# Side-chain swaps in a minibinder against a cation transporter

The target was a cation transporter from Oceanospirillaceae.

Target sequence: MDTHKIGINEAFLVKRKLKLSGLKEQNLEELTAEIQLIRGIDTVGFDSTRERMQVSYDASITSIDSILQVLKQHSVEPKKGWWNQYKLGWDRQIDQNVRDNAKHVPHCCSKPPPGH

Starting binder, the first template: SLALAMRRFRRGLRQVMRIHRLMERTVDDALRQGKINDEEMRDAREDIGLIIEFLTKQVIINFMNDLNQ

This is the structural model for those sequences.
């Protein structure tokens, strides 16, 4: 029946996969715990073999940038690369669109992020 | 009304399809230009899938909400 944290609206729930640099197995429990403390986080998991984070969150409450800030405190950053940066631009745009929709603004089609 | 809801639904789906094609072309161009390799291309298509899945979900939820008016 209830599989999400209190206050999470499933309609605004986003799922993200992000390749990371600096991810260390000894830090995974602490990172998981700290990210889970961010209001709006639903789930977070790390795949050290693929150097990836999987996270779901209510984008009307929090954002990928909030998560990136916690990662940076542990010397973890998005993996460098053209696609990873392009995709992160879309993640940020979608976060903003969800926040706008939560304020009952008219639906608007996502625009590509400025990147070229 | 149902007619308005259907019009918004079709418009939303068209926009998601435009974004999907844009992202696919972006990946194809990057592969052709040597900016990414085959493995990176496969990862990128997986990422596109997650983005398109969410955008499609929003179009569907909005349609269902319109029907409840």
């Amino acid at each position: 029946m209830d599989t999400h944290k209190i206050g999470i609206n499933e309609a605004f729930l986003v799922k993200r996969k992000l390749k990371l640099s600096g991810l260390k197995e000894q830090n995974l429990e602490e990172l998981t715990a700290e990210i889970q403390l961010i209001r709006g986080i639903d789930t977070v998991g790390f795949d050290s073999t693929r150097e990836r984070m999987q996270v779901s969150y209510d984008a009307s409450i929090t954002s990928i940038d909030s998560i990136l800030q916690v990662l940076k405190q542990h010397s973890v950053e998005p993996k460098k690369g053209w696609w990873n940066q392009y995709k992160l631009g879309w993640d940020r745009q979608i976060d903003q669109n969800v926040r706008d929709n939560a304020k009952h603004v008219p639906h608007c089609c996502s625009k590509p992020p400025p990147g070229h | 009304s149902l007619a308005l809801a259907m019009r918004r639904f079709r418009r939303g789906l068209r926009q998601v399809m435009r974004i999907h094609r844009l992202m696919e072309r972006t990946v194809d161009d990057a592969l052709r230009q040597g900016k990414i390799n085959d493995e990176e291309m496969r990862d990128a298509r997986e990422d596109i899938g997650l983005i398109i899945e969410f955008l499609t979900k929003q179009v569907i939820i909005n349609f269902m909400n319109d029907l409840n008016q």

None of these binders was made or assayed; all structures and binding outcomes are computed predictions.

## 1. E46R + F54V

For the E46R + F54V mutant, the predicted strength of binding shrank. On the binder's second helix, E46 had formed salt bridges with target K17 and R52, while F54 had nestled against target L13, V14, I94 and V98. Arginine found no steady partner, valine only grazed target K15 and R16, and the binder shifted position. Either the reversed charge or the lost hydrophobic bulk could have been responsible. The template was kept.

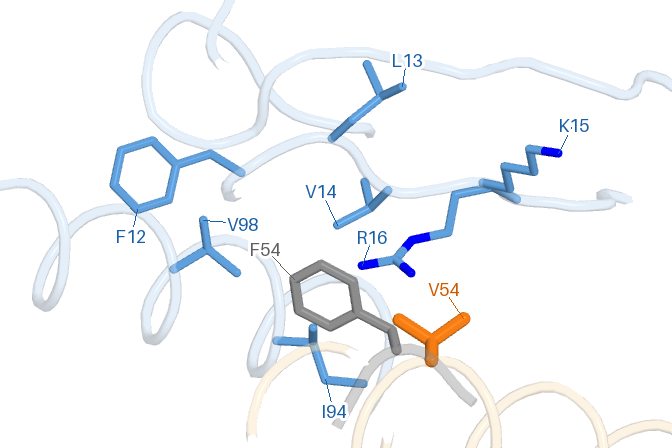
F54V, with the old side chain in gray, the new one in orange, and target residues including L13, V14, I94 and V98 in blue. Each close-up shows one of several predicted models, with close polar atoms joined by dashes; the text goes by what most predictions agree on, which may be fewer bonds.

## 2. I36V + E46D

With I36V + E46D, the modelled interaction was essentially undisturbed. In the binder's loop, I36 had only brushed target W82, whereas valine rested against it. The shorter acid at binder position 46 kept the salt bridge to target K17 but lost the one to R52, suggesting that a negative charge there mattered more than its reach. Neither swap was carried forward.

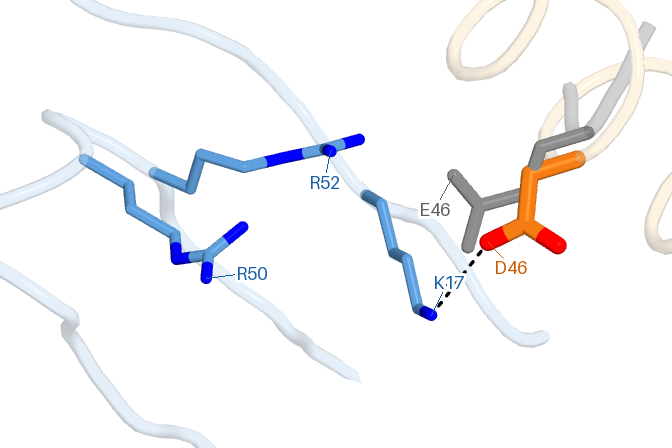
E46D beside target K17, R50 and R52.

## 3. L50R + F54Y

All told, the L50R + F54Y mutant was predicted to bind the target far more weakly. Arginine still lay against target K17, as the binder's L50 had, but brought a positive charge close to target K17 and K87. Tyrosine retained target V14 and I94 while losing L13 and V98, and binder Q58 and I61 let go of target A11. Charge repulsion and a hydroxyl in a greasy site were both plausible causes. The template stood.

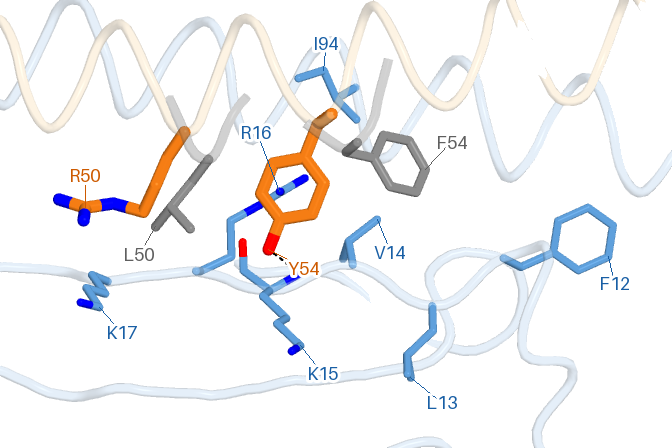
L50R + F54Y among target residues including L13, V14, K17 and I94.

## 4. L50W

For the L50W mutant, the computed strength of binding persisted. Leucine had touched target K17, and the broad indole ring spread across target K15, R16, K17 and Q54. Elsewhere, binder L22 and D43 lost their packing against target P112 and K19, respectively. A wider footprint on these polar residues brought no net benefit, and the template kept leucine.

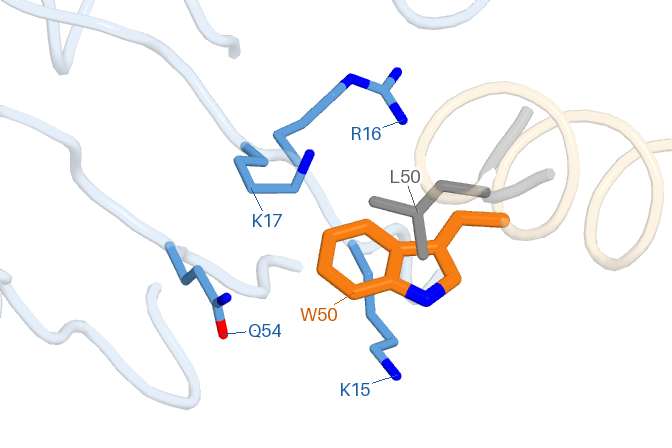
L50W with target K15, R16, K17 and Q54.

## 5. D47V + L55Q

Due to D47V + L55Q, the predicted interaction was severely undermined. Binder D47, on the second helix, had hydrogen-bonded to target W83 while leaning on W83 and K87. Valine preserved the packing but had no side-chain oxygen to accept that bond. Binder L55 had met target I94, whereas glutamine made no lasting contact. The cost could not be divided between the swaps, and both were dropped.

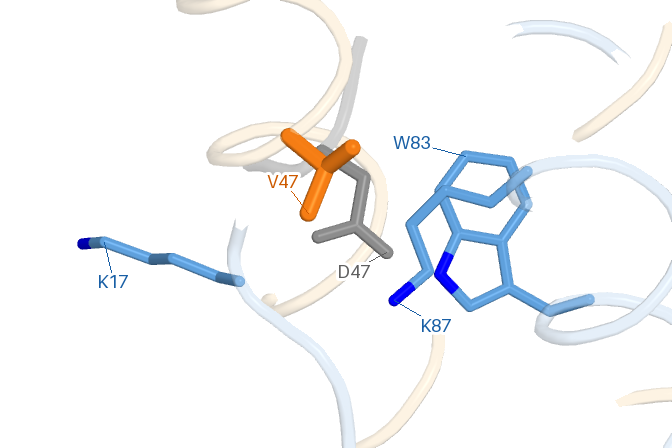
D47V near target K17, W83 and K87.

## 6. A30K

All told, the A30K mutant was expected to bind the target about as well as the template, which stayed unchanged. Alanine and lysine at this first-helix position both sat against target W82. Lysine has a hydrocarbon stem that can lie along an aromatic ring, which may explain the tolerance. Binder L22 parted from target P112 without evident cost.

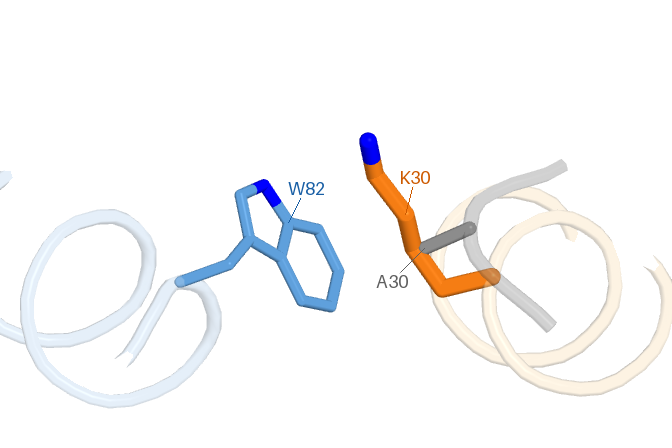
A30K next to target W82.

## 7. M23Q

For the M23Q mutant, the predicted strength of binding held steady. Glutamine, close to methionine in length, took over its contact from the first helix to target W90. Binder K35 and L50 picked up target W82 and K15, respectively, while binder L22 lost target P112. This position apparently tolerated a polar tip on a side chain that still covered the ring. The swap was not adopted.

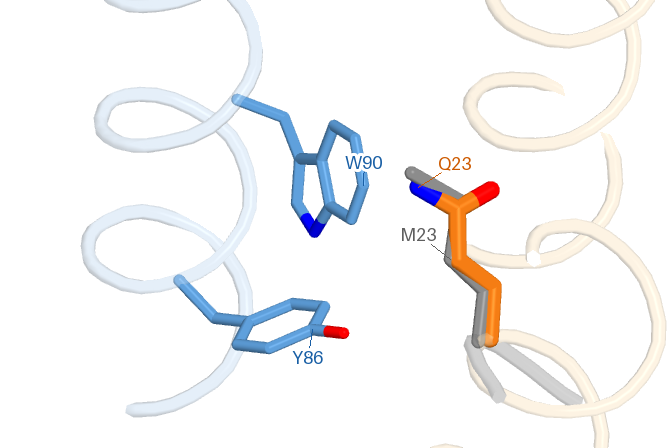
M23Q with target Y86 and W90.

## 8. L50W + F54W

Due to L50W + F54W, the modelled interaction was greatly undermined. Binder W54 still reached target V14, I94 and V98, but traded packing against L13 for a hydrogen bond to its backbone. Binder position 50 moved from target K17 to K15 and Q54, and binder Q58 lost its bond to target A11. Because L50W alone had been neutral, the damage pointed to F54W, at least in this pairing; the larger ring probably fitted the site poorly. The template was retained.

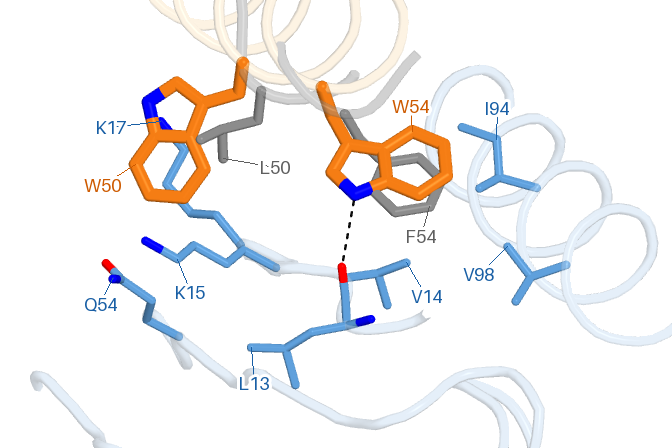
L50W + F54W amid target residues including L13, V14, K15, Q54, I94 and V98.

## 9. L22V + K57V

All told, the L22V + K57V mutant was predicted to bind more weakly and was set aside. Binder K57 had donated hydrogen bonds to the backbone of target E10 and L13, which a valine side chain cannot do. Binder position 22 exchanged its contact with target P112 for a glancing one with Y86. Since neutral mutants had also lost that proline contact, the lysine was the likelier loss, although neither swap was tried alone.

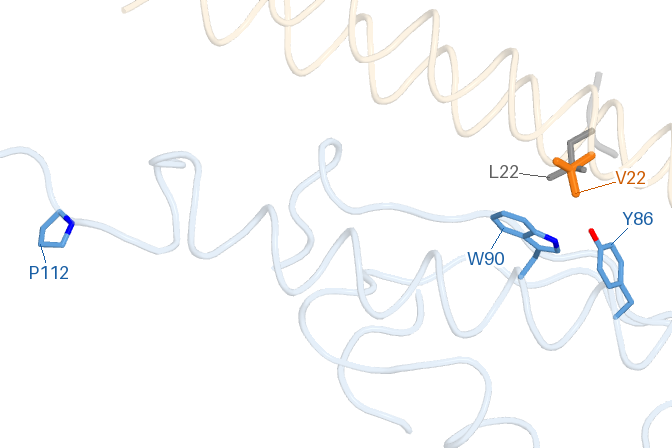
L22V near target Y86, W90 and P112.

## 10. A44L + L50M

For the A44L + L50M mutant, the computed strength of binding shrank sharply. Leucine at binder position 44 touched target W83, as alanine had, but binder D47 no longer packed against that ring. Methionine lay on target K15 instead of K17. One reading was that added bulk beside target W83 disturbed the seating of the second helix, though the methionine may have contributed. Neither swap entered the template.

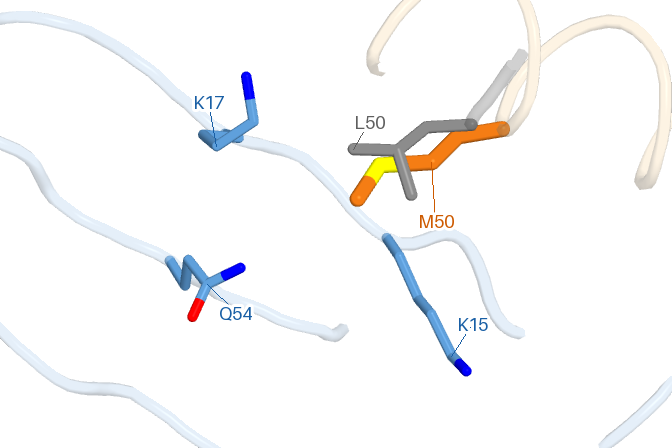
L50M beside target K15, K17 and Q54.

## 11. I19R + N62Q

Due to I19R + N62Q, the predicted interaction was undermined. Binder I19, on the first helix, had rested on target W90. Arginine also reached that ring, but the binder as a whole shifted and its L22 left target P112. Binder position 62 had no stable contact before or after, so suspicion fell on placing a charge where a compact hydrophobic group had been. The template remained as before.

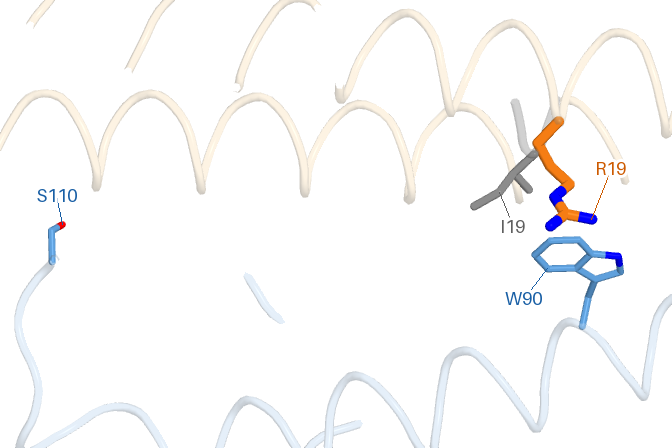
I19R with target W90 and S110.

## 12. I60L + N62Q

All told, the I60L + N62Q mutant was modelled to bind much as the template did. Both swaps on the second helix were conservative, and neither the old nor the new side chains engaged the target consistently. The tolerance of N62Q here strengthened the inference that I19R had caused the previous decline. Both swaps were left behind.

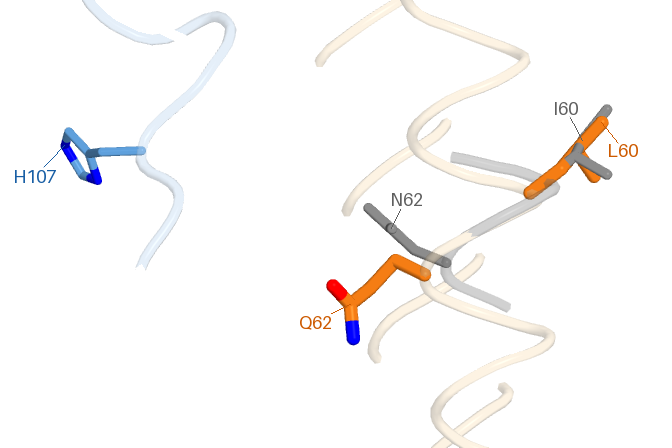
I60L + N62Q shown with target H107.

## 13. N62Y

For the N62Y mutant, the expected strength of binding persisted. Where asparagine had lacked a steady partner, tyrosine hydrogen-bonded to target N101 and lay against target C108. These new contacts did not explain the flat result, a reminder that touching more of a target need not improve a design. The template kept asparagine.

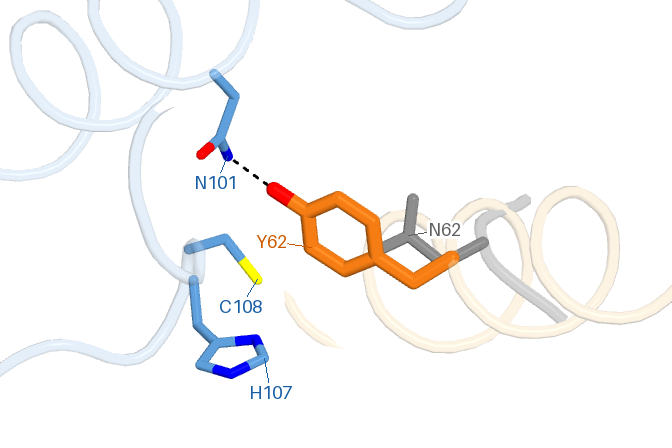
N62Y near target N101, H107 and C108.

## 14. A44G

Due to A44G, the predicted interaction was reinforced. Alanine's methyl group had pressed on target W83, which glycine hardly touched. Binder K35 and F54 gained contacts with target W82 and F12, while binder L22 and L55 lost theirs with target P112 and I94. Glycine usually costs helix stability, but here the extra room may have let the binder settle better, consistent with the poor showing of the mutant carrying A44L. This mutant became the template.

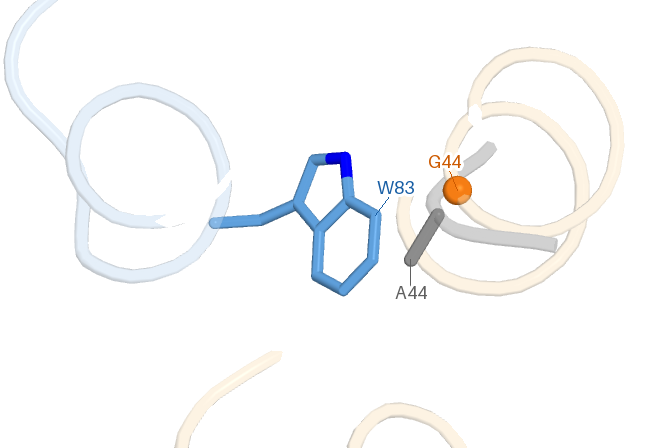
A44G next to target W83.

## 15. E46Y

All told, the E46Y mutant was predicted to bind far more weakly than the new template. Glutamate had lain along target K17 and formed salt bridges with K17 and R52; uncharged tyrosine merely skimmed K17. Binder L50, I51 and F54 also lost contacts with target K17, W90 and F12, respectively. New bridges from binder D43 and D47 to target K17 did not compensate. This single swap supported the need for an acid at position 46, and glutamate stayed.

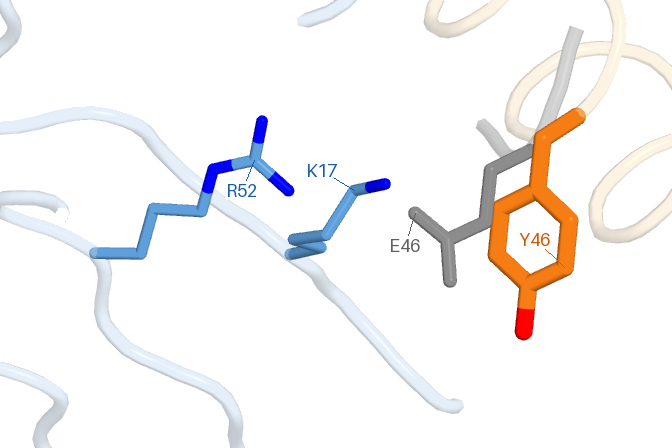
E46Y beside target K17 and R52.

## 16. D28R + I61V

For the D28R + I61V mutant, the computed strength of binding grew. Binder position 28, on the first helix, had no regular contact with the target in either form. On the second helix, valine met target A11 just as isoleucine had, with one carbon fewer. The contacts did not explain the gain, and neither swap could be credited alone. Both joined A44G in the template.

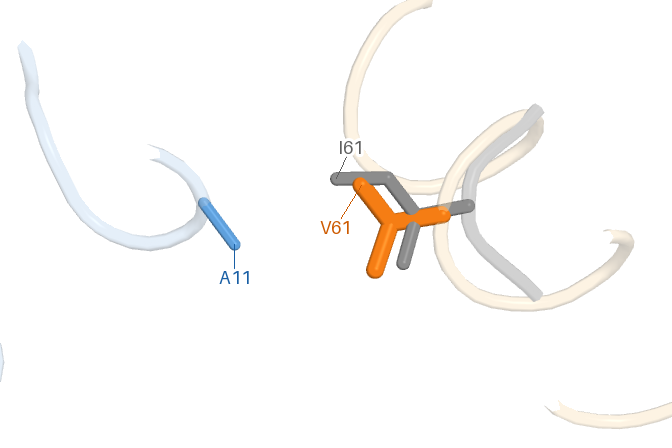
I61V with target A11.

## 17. M23L + V27A

Due to M23L + V27A, the modelled interaction was reinforced. Methionine had touched target W90, whereas branched leucine covered both Y86 and W90. One turn along the binder's first helix, alanine kept valine's contact with target W83 using less bulk. A closer fit to these aromatic rings, or alanine's greater preference for helices, could have helped, but the swaps were not separated. Both were carried into the template.

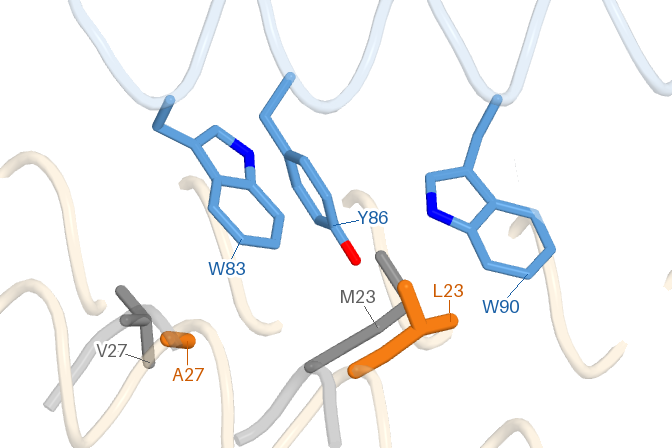
M23L + V27A among target W83, Y86 and W90.

## 18. Q15S

All told, the Q15S mutant was predicted to bind about the same as the template. Glutamine on the binder's first helix had reached C109 in a target loop, while the shorter serine held no steady contact. That interaction seemed to contribute little, and the swap was not kept.

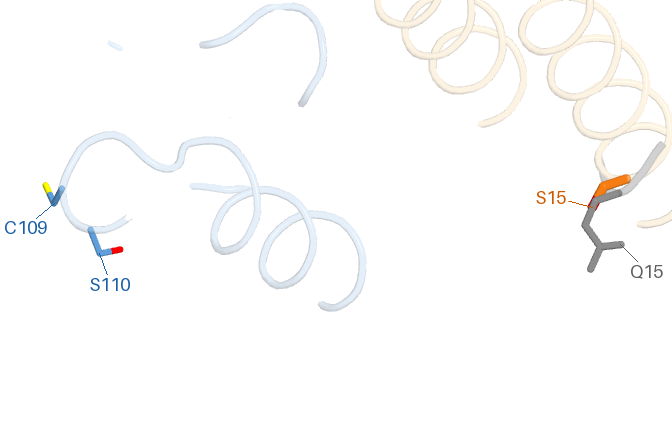
Q15S near target C109 and S110.

## What the target wants from a binder

The best design combined M23L + V27A + D28R + A44G + I61V. It was predicted to bind far better than the start, with a confidently modelled interface.

Final sequence: SLALAMRRFRRGLRQVMRIHRLLERTARDALRQGKINDEEMRDGREDIGLIIEFLTKQVIVNFMNDLNQ

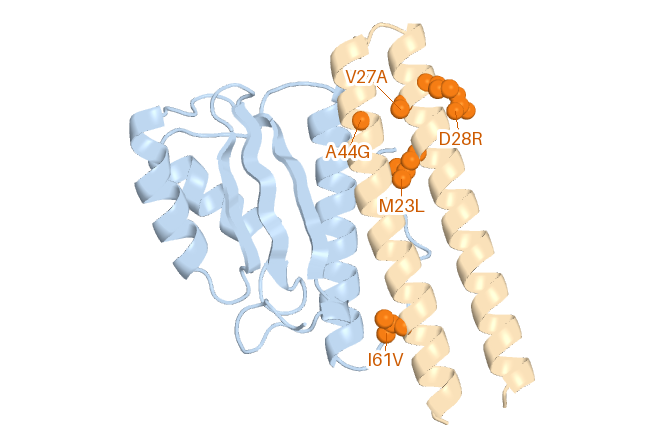
The whole final complex, with the target in pale blue, the binder in pale orange, and side chains that differ from the start as orange spheres.

The predictions favored compact, mostly nonpolar side chains against the target's helical aromatic residues. Binder I19, L23 and I51 covered target W90, binder T26 met target W82 and Y86, and binder A27 and I48 met target W83. That last ring seemed to need room, with glycine preferred at binder position 44, and it donated a hydrogen bond to binder D47. At binder position 54, phenylalanine spanned target F12, L13, V14, I94 and V98; every mutant that replaced it fared worse, though each carried a second swap.

Along the target's basic strands, the predictions favored acids, most clearly binder E46 facing target K17 and R52. Binder E39 and D43 also paired with target K19, and binder E53 with target K15. Farther along, binder K57 and Q58 supplied hydrogen bonds to the target's backbone, and binder V61 sat against target A11.

The predictions argued against removing the acid at binder position 46 and, less certainly because the swaps were paired, against bulk at 44, arginine at 19 or 50, and loss of hydrogen bonding at 47 or 57. Extra contacts from large aromatic side chains at 50 or 62 brought no predicted gain.